Reading a minibinder interface on the flavin reductase RutF

The surface covered by the binder was a patch of strands and loops on RutF, an NADH-FMN oxidoreductase from Pseudomonadota. It combined small and nonpolar side chains with exposed backbone and several charged groups.

Target sequence: MAEPDVKTFWRLMGARPVSVPVVAARGSDGPAGLLALSATHVAAAPPSMLVCVGQSTSALQTIKSSGAFAISYLPEGAEETAEIFGGRRGLSGADRFAEGEWITMTTGAPVFAKAVLALDCRVSAIFIHEGTELIIGRIEDHATSERTPLATLGGRYRGITL

Starting binder, 76 residues: MIRFSDIESAAEGAEDRRRPGGLPADLLAAMDPELRDALISYLRIVRVNERGDGLRFTPEQFARRRARVEALLAAR

Folding the sequences together gives this model.
């Protein structure tokens, strides 16, 4: 069996282009979030999203205790935000949320104001797989912009235009 | 009693962009947290939409948030 190690796994995941979403929540101890490259839709009816959060991830308890999260798909030009939520800038908790750049919609979850797409979700189900929490959220509010989407491919950021 | 028109006037007159929703700190301190949070949320989407460089919100989305603020003000 040729199972990849962790380094190889992430290299393989970088072989195809993926959007760059930030998942964020707000609880009694303030906001928290993560870069959630695997976030994806589950169903159109009801409109549902999946986010996968490791059990050691600091944002997990904020998502679970608040019962809500927002998914903000980052635009070209927001690479610094991606680095912050990807853990490459040494910032944590509220320090990750630059003043003036975050808003709320219906659930109170933080939304990146310059996102290409924002999905404001209420948690509807949680499953556990091998130390990862699979969190299903029902979309309660949404907004889009005309900004150019950001993607990552081969460890590099690129704006995507058609 | 704080009226929504008074809040809008205070926000339009305030130039301190570092304050939540652009509102004076003493006005924010006079509000209960639920009202304050609803109002800041509304004013932030107004400012995002006015800038035109980010998320766009429909008239219905503005109206819903405005109505929530008005309901919270009426309950006080």

The binder met this surface with helix 3, helix 4 and the loop between them. Each variant was made from the baseline, the best design up to that point, and compared with it. All structures and binding effects were computed, not measured, and may be mistaken.

The A63E variant was predicted to be affinity-neutral. Position 63, in binder helix 4, made no lasting target contact as alanine or glutamate, so the new charge apparently had no partner. Binder Val48 lost its contact with target Ala113 at no evident cost. The baseline stayed.

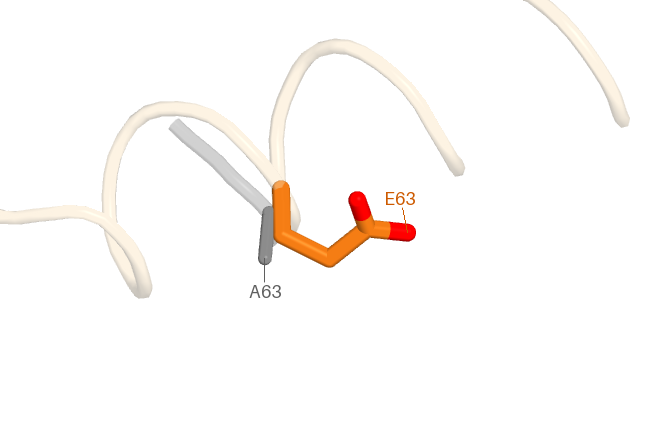
A63E, with no target residue near enough to draw; close-ups show the old side chain in gray, the new in orange and target residues in blue. Only one of the repeated predictions is pictured each time, with dashes for its possible hydrogen bonds; the description keeps to bonds found in a majority of the models.

The V48Y variant was dropped, with much weaker predicted binding. Val48, in binder helix 3, had rested against target Ala113. With tyrosine the binder could not be placed reliably, so its new contacts were unknown. A large ring may not fit where a compact side chain had sat.

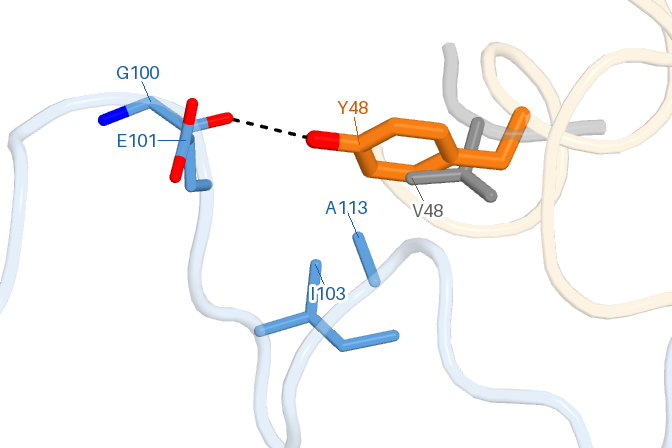
V48Y with target Gly100, Glu101, Ile103 and Ala113.

The joint effect of V48F, R51H and L55F on predicted binding was strongly detrimental. In the binder, Val48 had touched target Ala113, Arg51 of helix 3 had grazed target Gly100, and loop residue Leu55 had nestled among target Ala113, Ala115, Ala118, Ala143 and Thr144. No dependable complex emerged. Crowding by the phenylalanines was plausible, but no single edit could be blamed, and none was kept.

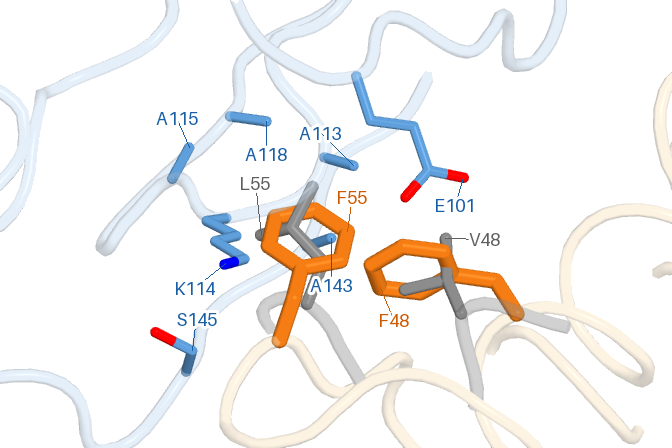
L55F and V48F with target residues including Ala113, Ala115, Ala118 and Ala143.

The L55M variant looked like a far worse binder than the baseline in the prediction. Besides filling that alanine-rich hollow, binder Leu55 had formed a backbone-to-backbone hydrogen bond with target Ala113. Methionine is also hydrophobic, yet it left the binding arrangement uncertain. This suggested that leucine's branched shape mattered, and it was retained.

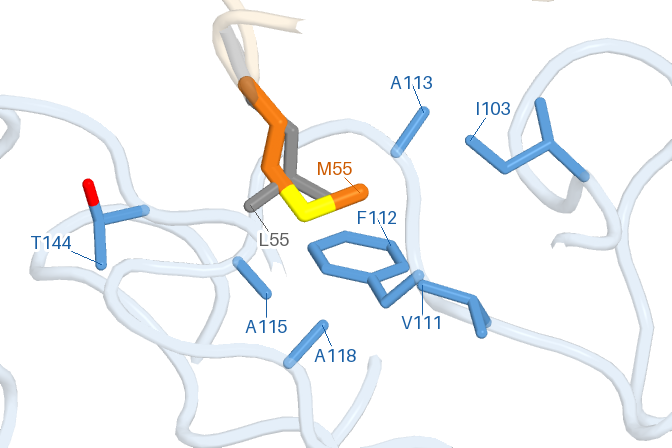
L55M with target residues including Ile103, Ala113, Ala115, Ala118 and Thr144.

For D53Y, predicted affinity was severely compromised. Asp53, in the same binder loop, had made a salt bridge with target Lys114 and a backbone hydrogen bond to target Arg147. Tyrosine removed the negative charge facing these basic residues, a likely reason that no convincing complex was found. Aspartate stayed.

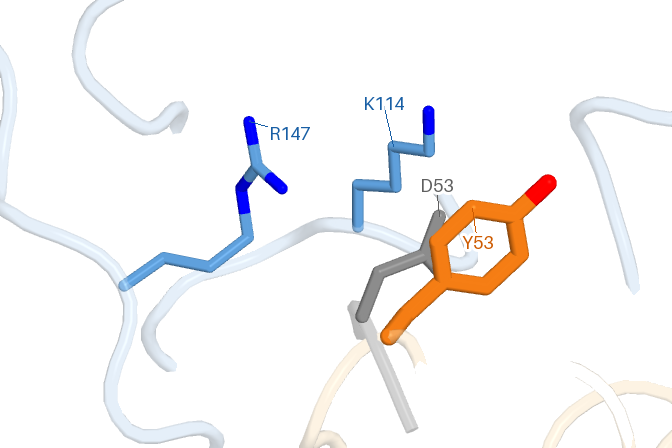
D53Y laid onto the earlier design's position, with target Lys114 and Arg147.

Against the target, V48D made for a worse predicted binder and was set aside. Aspartate replaced the binder valine beside target Ala113, and the placement became unreliable. Aspartate is close to valine in size, so the likely difficulty was putting a charge against a nonpolar surface.

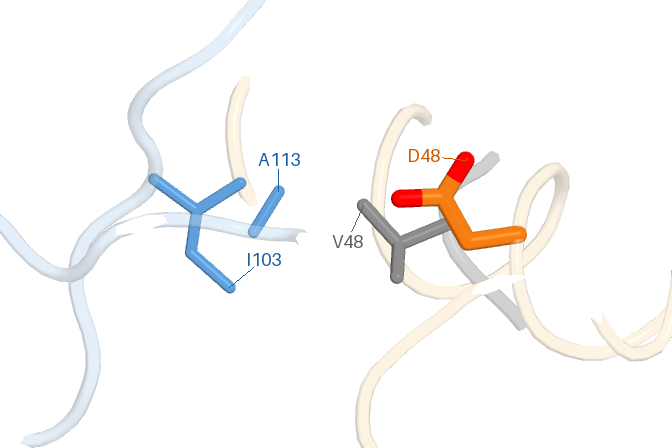
V48D with target Ile103 and Ala113.

In the modelled complex, I7L was an affinity-enhancing edit, and it entered the baseline. Neither isoleucine nor leucine at this site in binder helix 1 held a contact with the target, so contacts did not explain the gain. Leucine's greater preference for helices may have helped the binder's own fold.

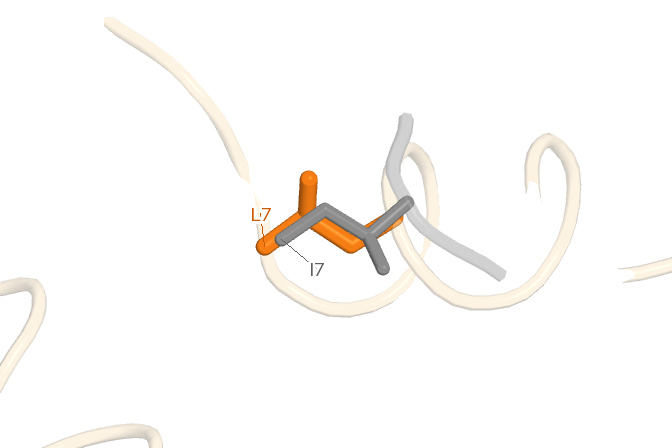
I7L, with no target residue close enough to show.

The variant combining R36Y, S41P and V48Y was rejected, as it was expected to bind far more weakly. All lay in binder helix 3. Arg36 had no stable target contact, Ser41 had hydrogen-bonded to target Thr104, including its backbone, and Val48 in this baseline lay against target Ile103. The variant could not be positioned with confidence. Proline removes the serine hydroxyl and tends to disrupt helices, but V48Y had already done badly alone, so the other edits' shares were unknown.

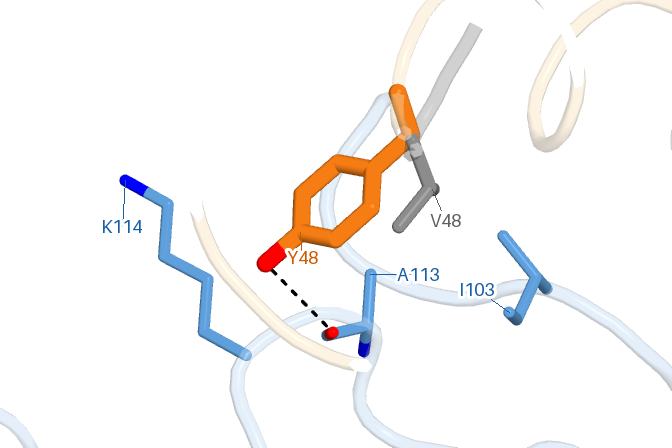
V48Y in the combined variant, with target Ile103, Ala113 and Lys114.

The effect of P24G on computed binding was sharply detrimental. This binder loop position had no persistent target contact before or after. Proline restrains a backbone while glycine frees it, so the edit may have loosened the fold, although the contacts offered no explanation. Proline remained.

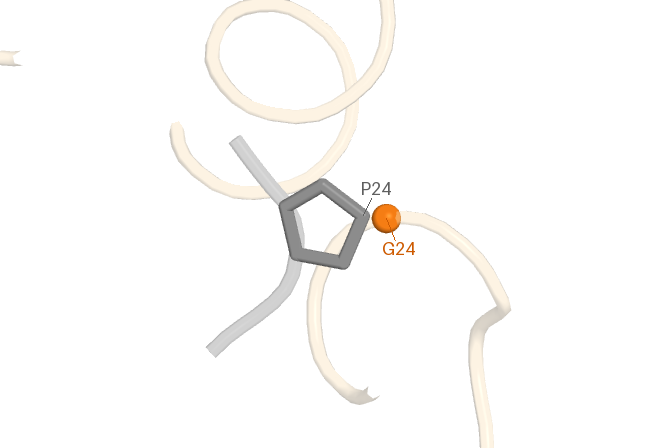
P24G, with no target residue within drawing range.

The L55W variant looked much poorer than the baseline in predicted binding and was discarded. Tryptophan replaced the binder leucine seated among the target's alanines and Thr144, and no trustworthy complex resulted. Its ring was probably too large. Together with the methionine result, this pointed to a site selective for shape.

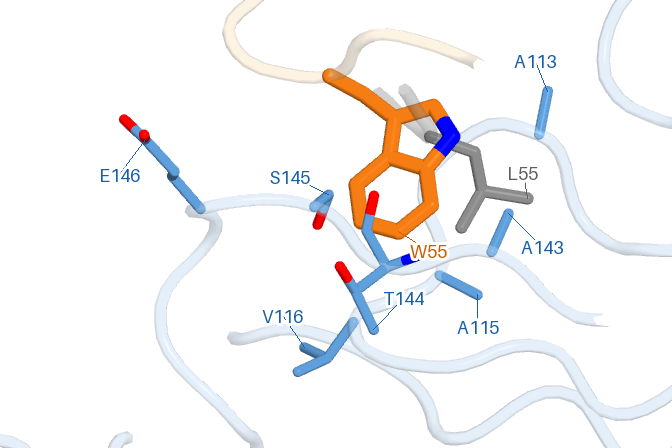
L55W laid onto the earlier design's position, with target residues including Ala113, Ala115, Ala143 and Thr144.

With V48E, expected affinity was heavily compromised, and valine was kept. The binder valine had leaned on target Ile103, whereas glutamate gave no well-defined complex. Tyrosine, aspartate and glutamate had each now fared poorly here, consistent with a site that prefers a compact, nonpolar side chain.

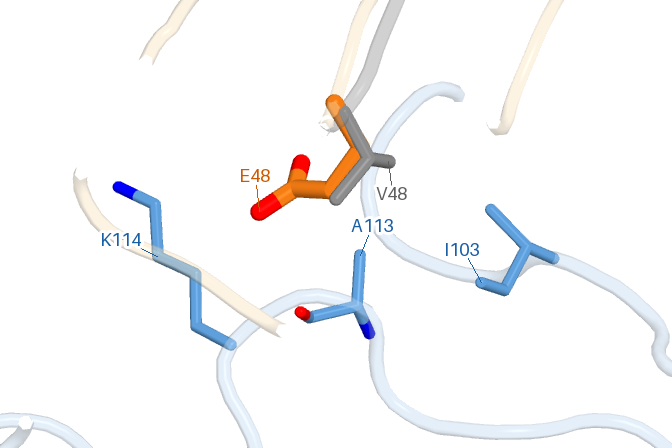
V48E with target Ile103, Ala113 and Lys114.

V69I made for a better predicted binder and joined I7L in the baseline. Position 69, in binder helix 4, formed no regular target contact with either residue. Elsewhere, binder Arg17 gained a salt bridge to target Glu99, while binder Val48 and Arg65 stopped packing against target Ile103 and Met105, respectively. The extra carbon may have adjusted the binder's internal packing in a way that favored the new charge pair.

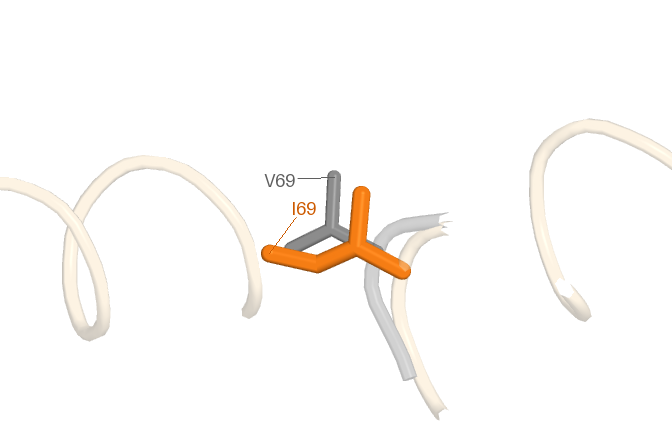
V69I, with no target residue near enough to appear.

In the modelled complex, F57Y was a strongly affinity-reducing edit and was not kept. Binder loop residue Phe57 had lain against target Ile103, Met105 and Ala143. Tyrosine still touched Met105 and Ala143, and it contacted and hydrogen-bonded to target Asp141, but it left Ile103. Binder Arg17 also parted from target Glu99, and binder Ser41 lost a hydrogen bond to target Thr104. Accommodating the hydroxyl seemed to shift the interface, costing more than the new bond supplied.

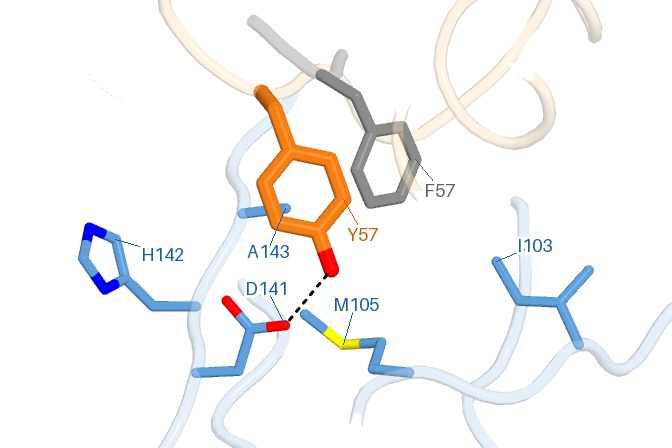
F57Y with target Ile103, Met105, Asp141, His142 and Ala143.

The R17K variant was dropped, with weaker predicted binding. Arg17, in a binder loop, had both rested on target Glu99 and formed a salt bridge with it. Lysine kept the touch but lost the bridge. Positive charge alone was apparently insufficient, perhaps because arginine reaches farther and offers a broader hydrogen-bonding group.

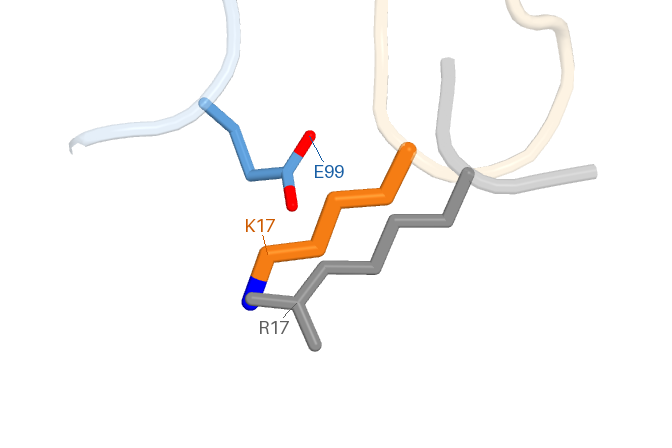
R17K with target Glu99.

The effect of Q61T on predicted binding was detrimental, so glutamine stayed. Gln61, in binder helix 4, had hydrogen-bonded to target Asp141 and the backbone of target His142. Threonine, probably too short, held neither. Binder Arg65 regained its packing on target Met105, but binder Phe57 lost contact with that methionine, and binder Arg17 separated from target Glu99.

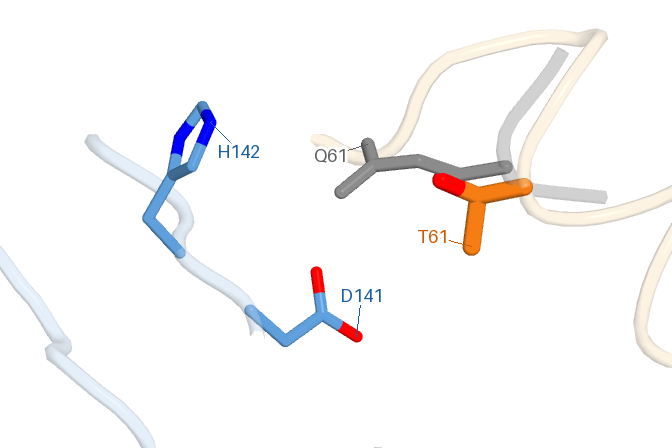
Q61T with target Asp141 and His142.

The D16K variant looked like a weaker binder than the baseline in the computation. Binder loop residue Asp16 had only brushed target Glu99. Lysine might seem a better match for that acid, but it made no lasting target contact. Neighboring Arg17 lost its packing and salt bridge with Glu99, although binder Arg65 again reached target Met105. The charge reversal may have disturbed the loop presenting Arg17, and it was not adopted.

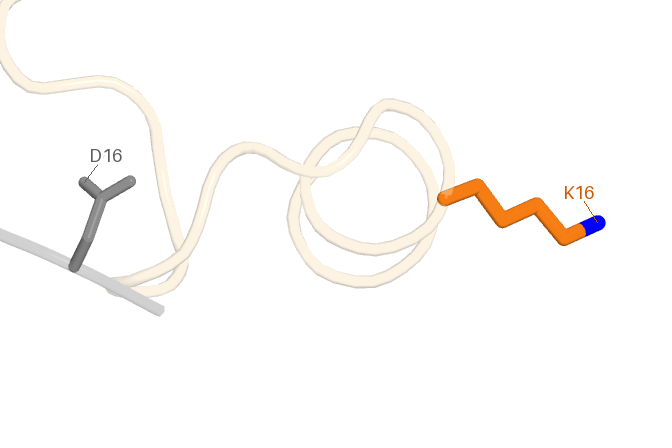
D16K, with the old binder laid onto the new position and no target residue close enough to draw.

For D26E, A30S and R51A together, predicted affinity was improved, and the set was carried forward. Positions 26 and 30 lay in binder helix 2 and position 51 in helix 3, and none held a target contact before or after. Binder Val48 recovered its packing against target Ile103. An indirect adjustment was plausible, but no individual edit could be credited.

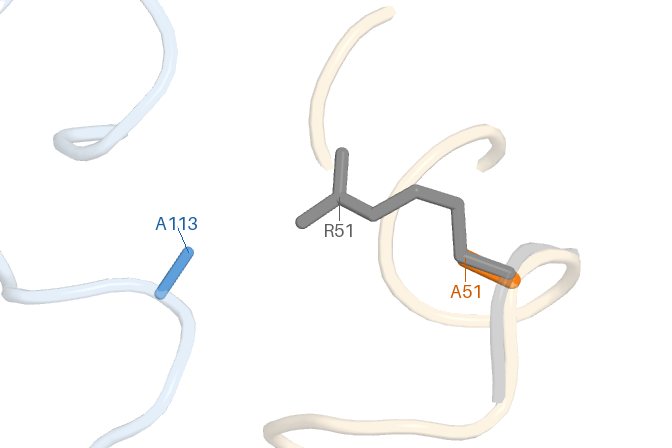
R51A with target Ala113.

This last variant was the best overall, with predicted binding far better than the start and a confidently modelled interface. It carried I7L, D26E, A30S, R51A and V69I, none of which made a sustained target contact itself.

Final binder sequence: MIRFSDLESAAEGAEDRRRPGGLPAELLASMDPELRDALISYLRIVRVNEAGDGLRFTPEQFARRRARIEALLAAR

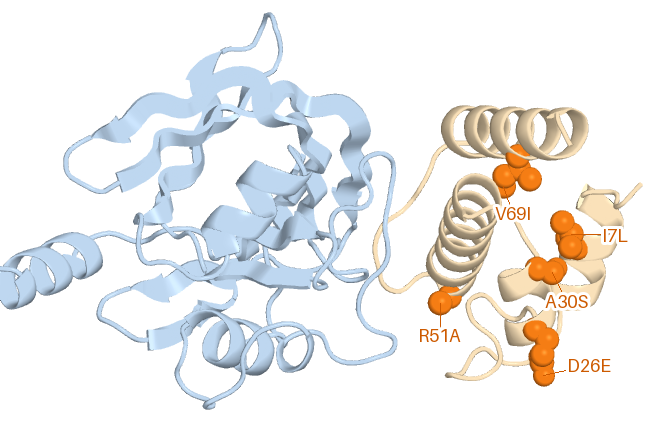
The final complex, with the target in pale blue, the binder in pale orange and side chains that differ from the start as orange spheres.

The predictions favored a nonpolar core with closely matched shapes: binder Leu55 among target Ala113, Ala115, Ala118, Ala143 and Thr144, compact Val48 against target Ile103 and Ala113, and Phe57 against target Ile103 and Ala143. The backbones of binder Leu55 and Arg56 paired with those of target Ala113 and Thr144. Around this core, the favored design placed acidic Asp53 at target Lys114, arginine at position 17 opposite target Glu99, and the long amide of Gln61 at target Asp141 and His142. Binder Ser41 hydrogen-bonded to target Thr104 and the Met105 backbone, and binder Arg64 and Arg65 formed salt bridges with target Asp141, though none of these was edited alone.

In the binder, the predictions disfavored bulk or negative charge at 48, methionine or tryptophan at 55, tyrosine at 53 or 57, lysine at 16 or 17, threonine at 61 and glycine at 24. They favored preserving the contacting side chains and seeking gains through modest edits around them.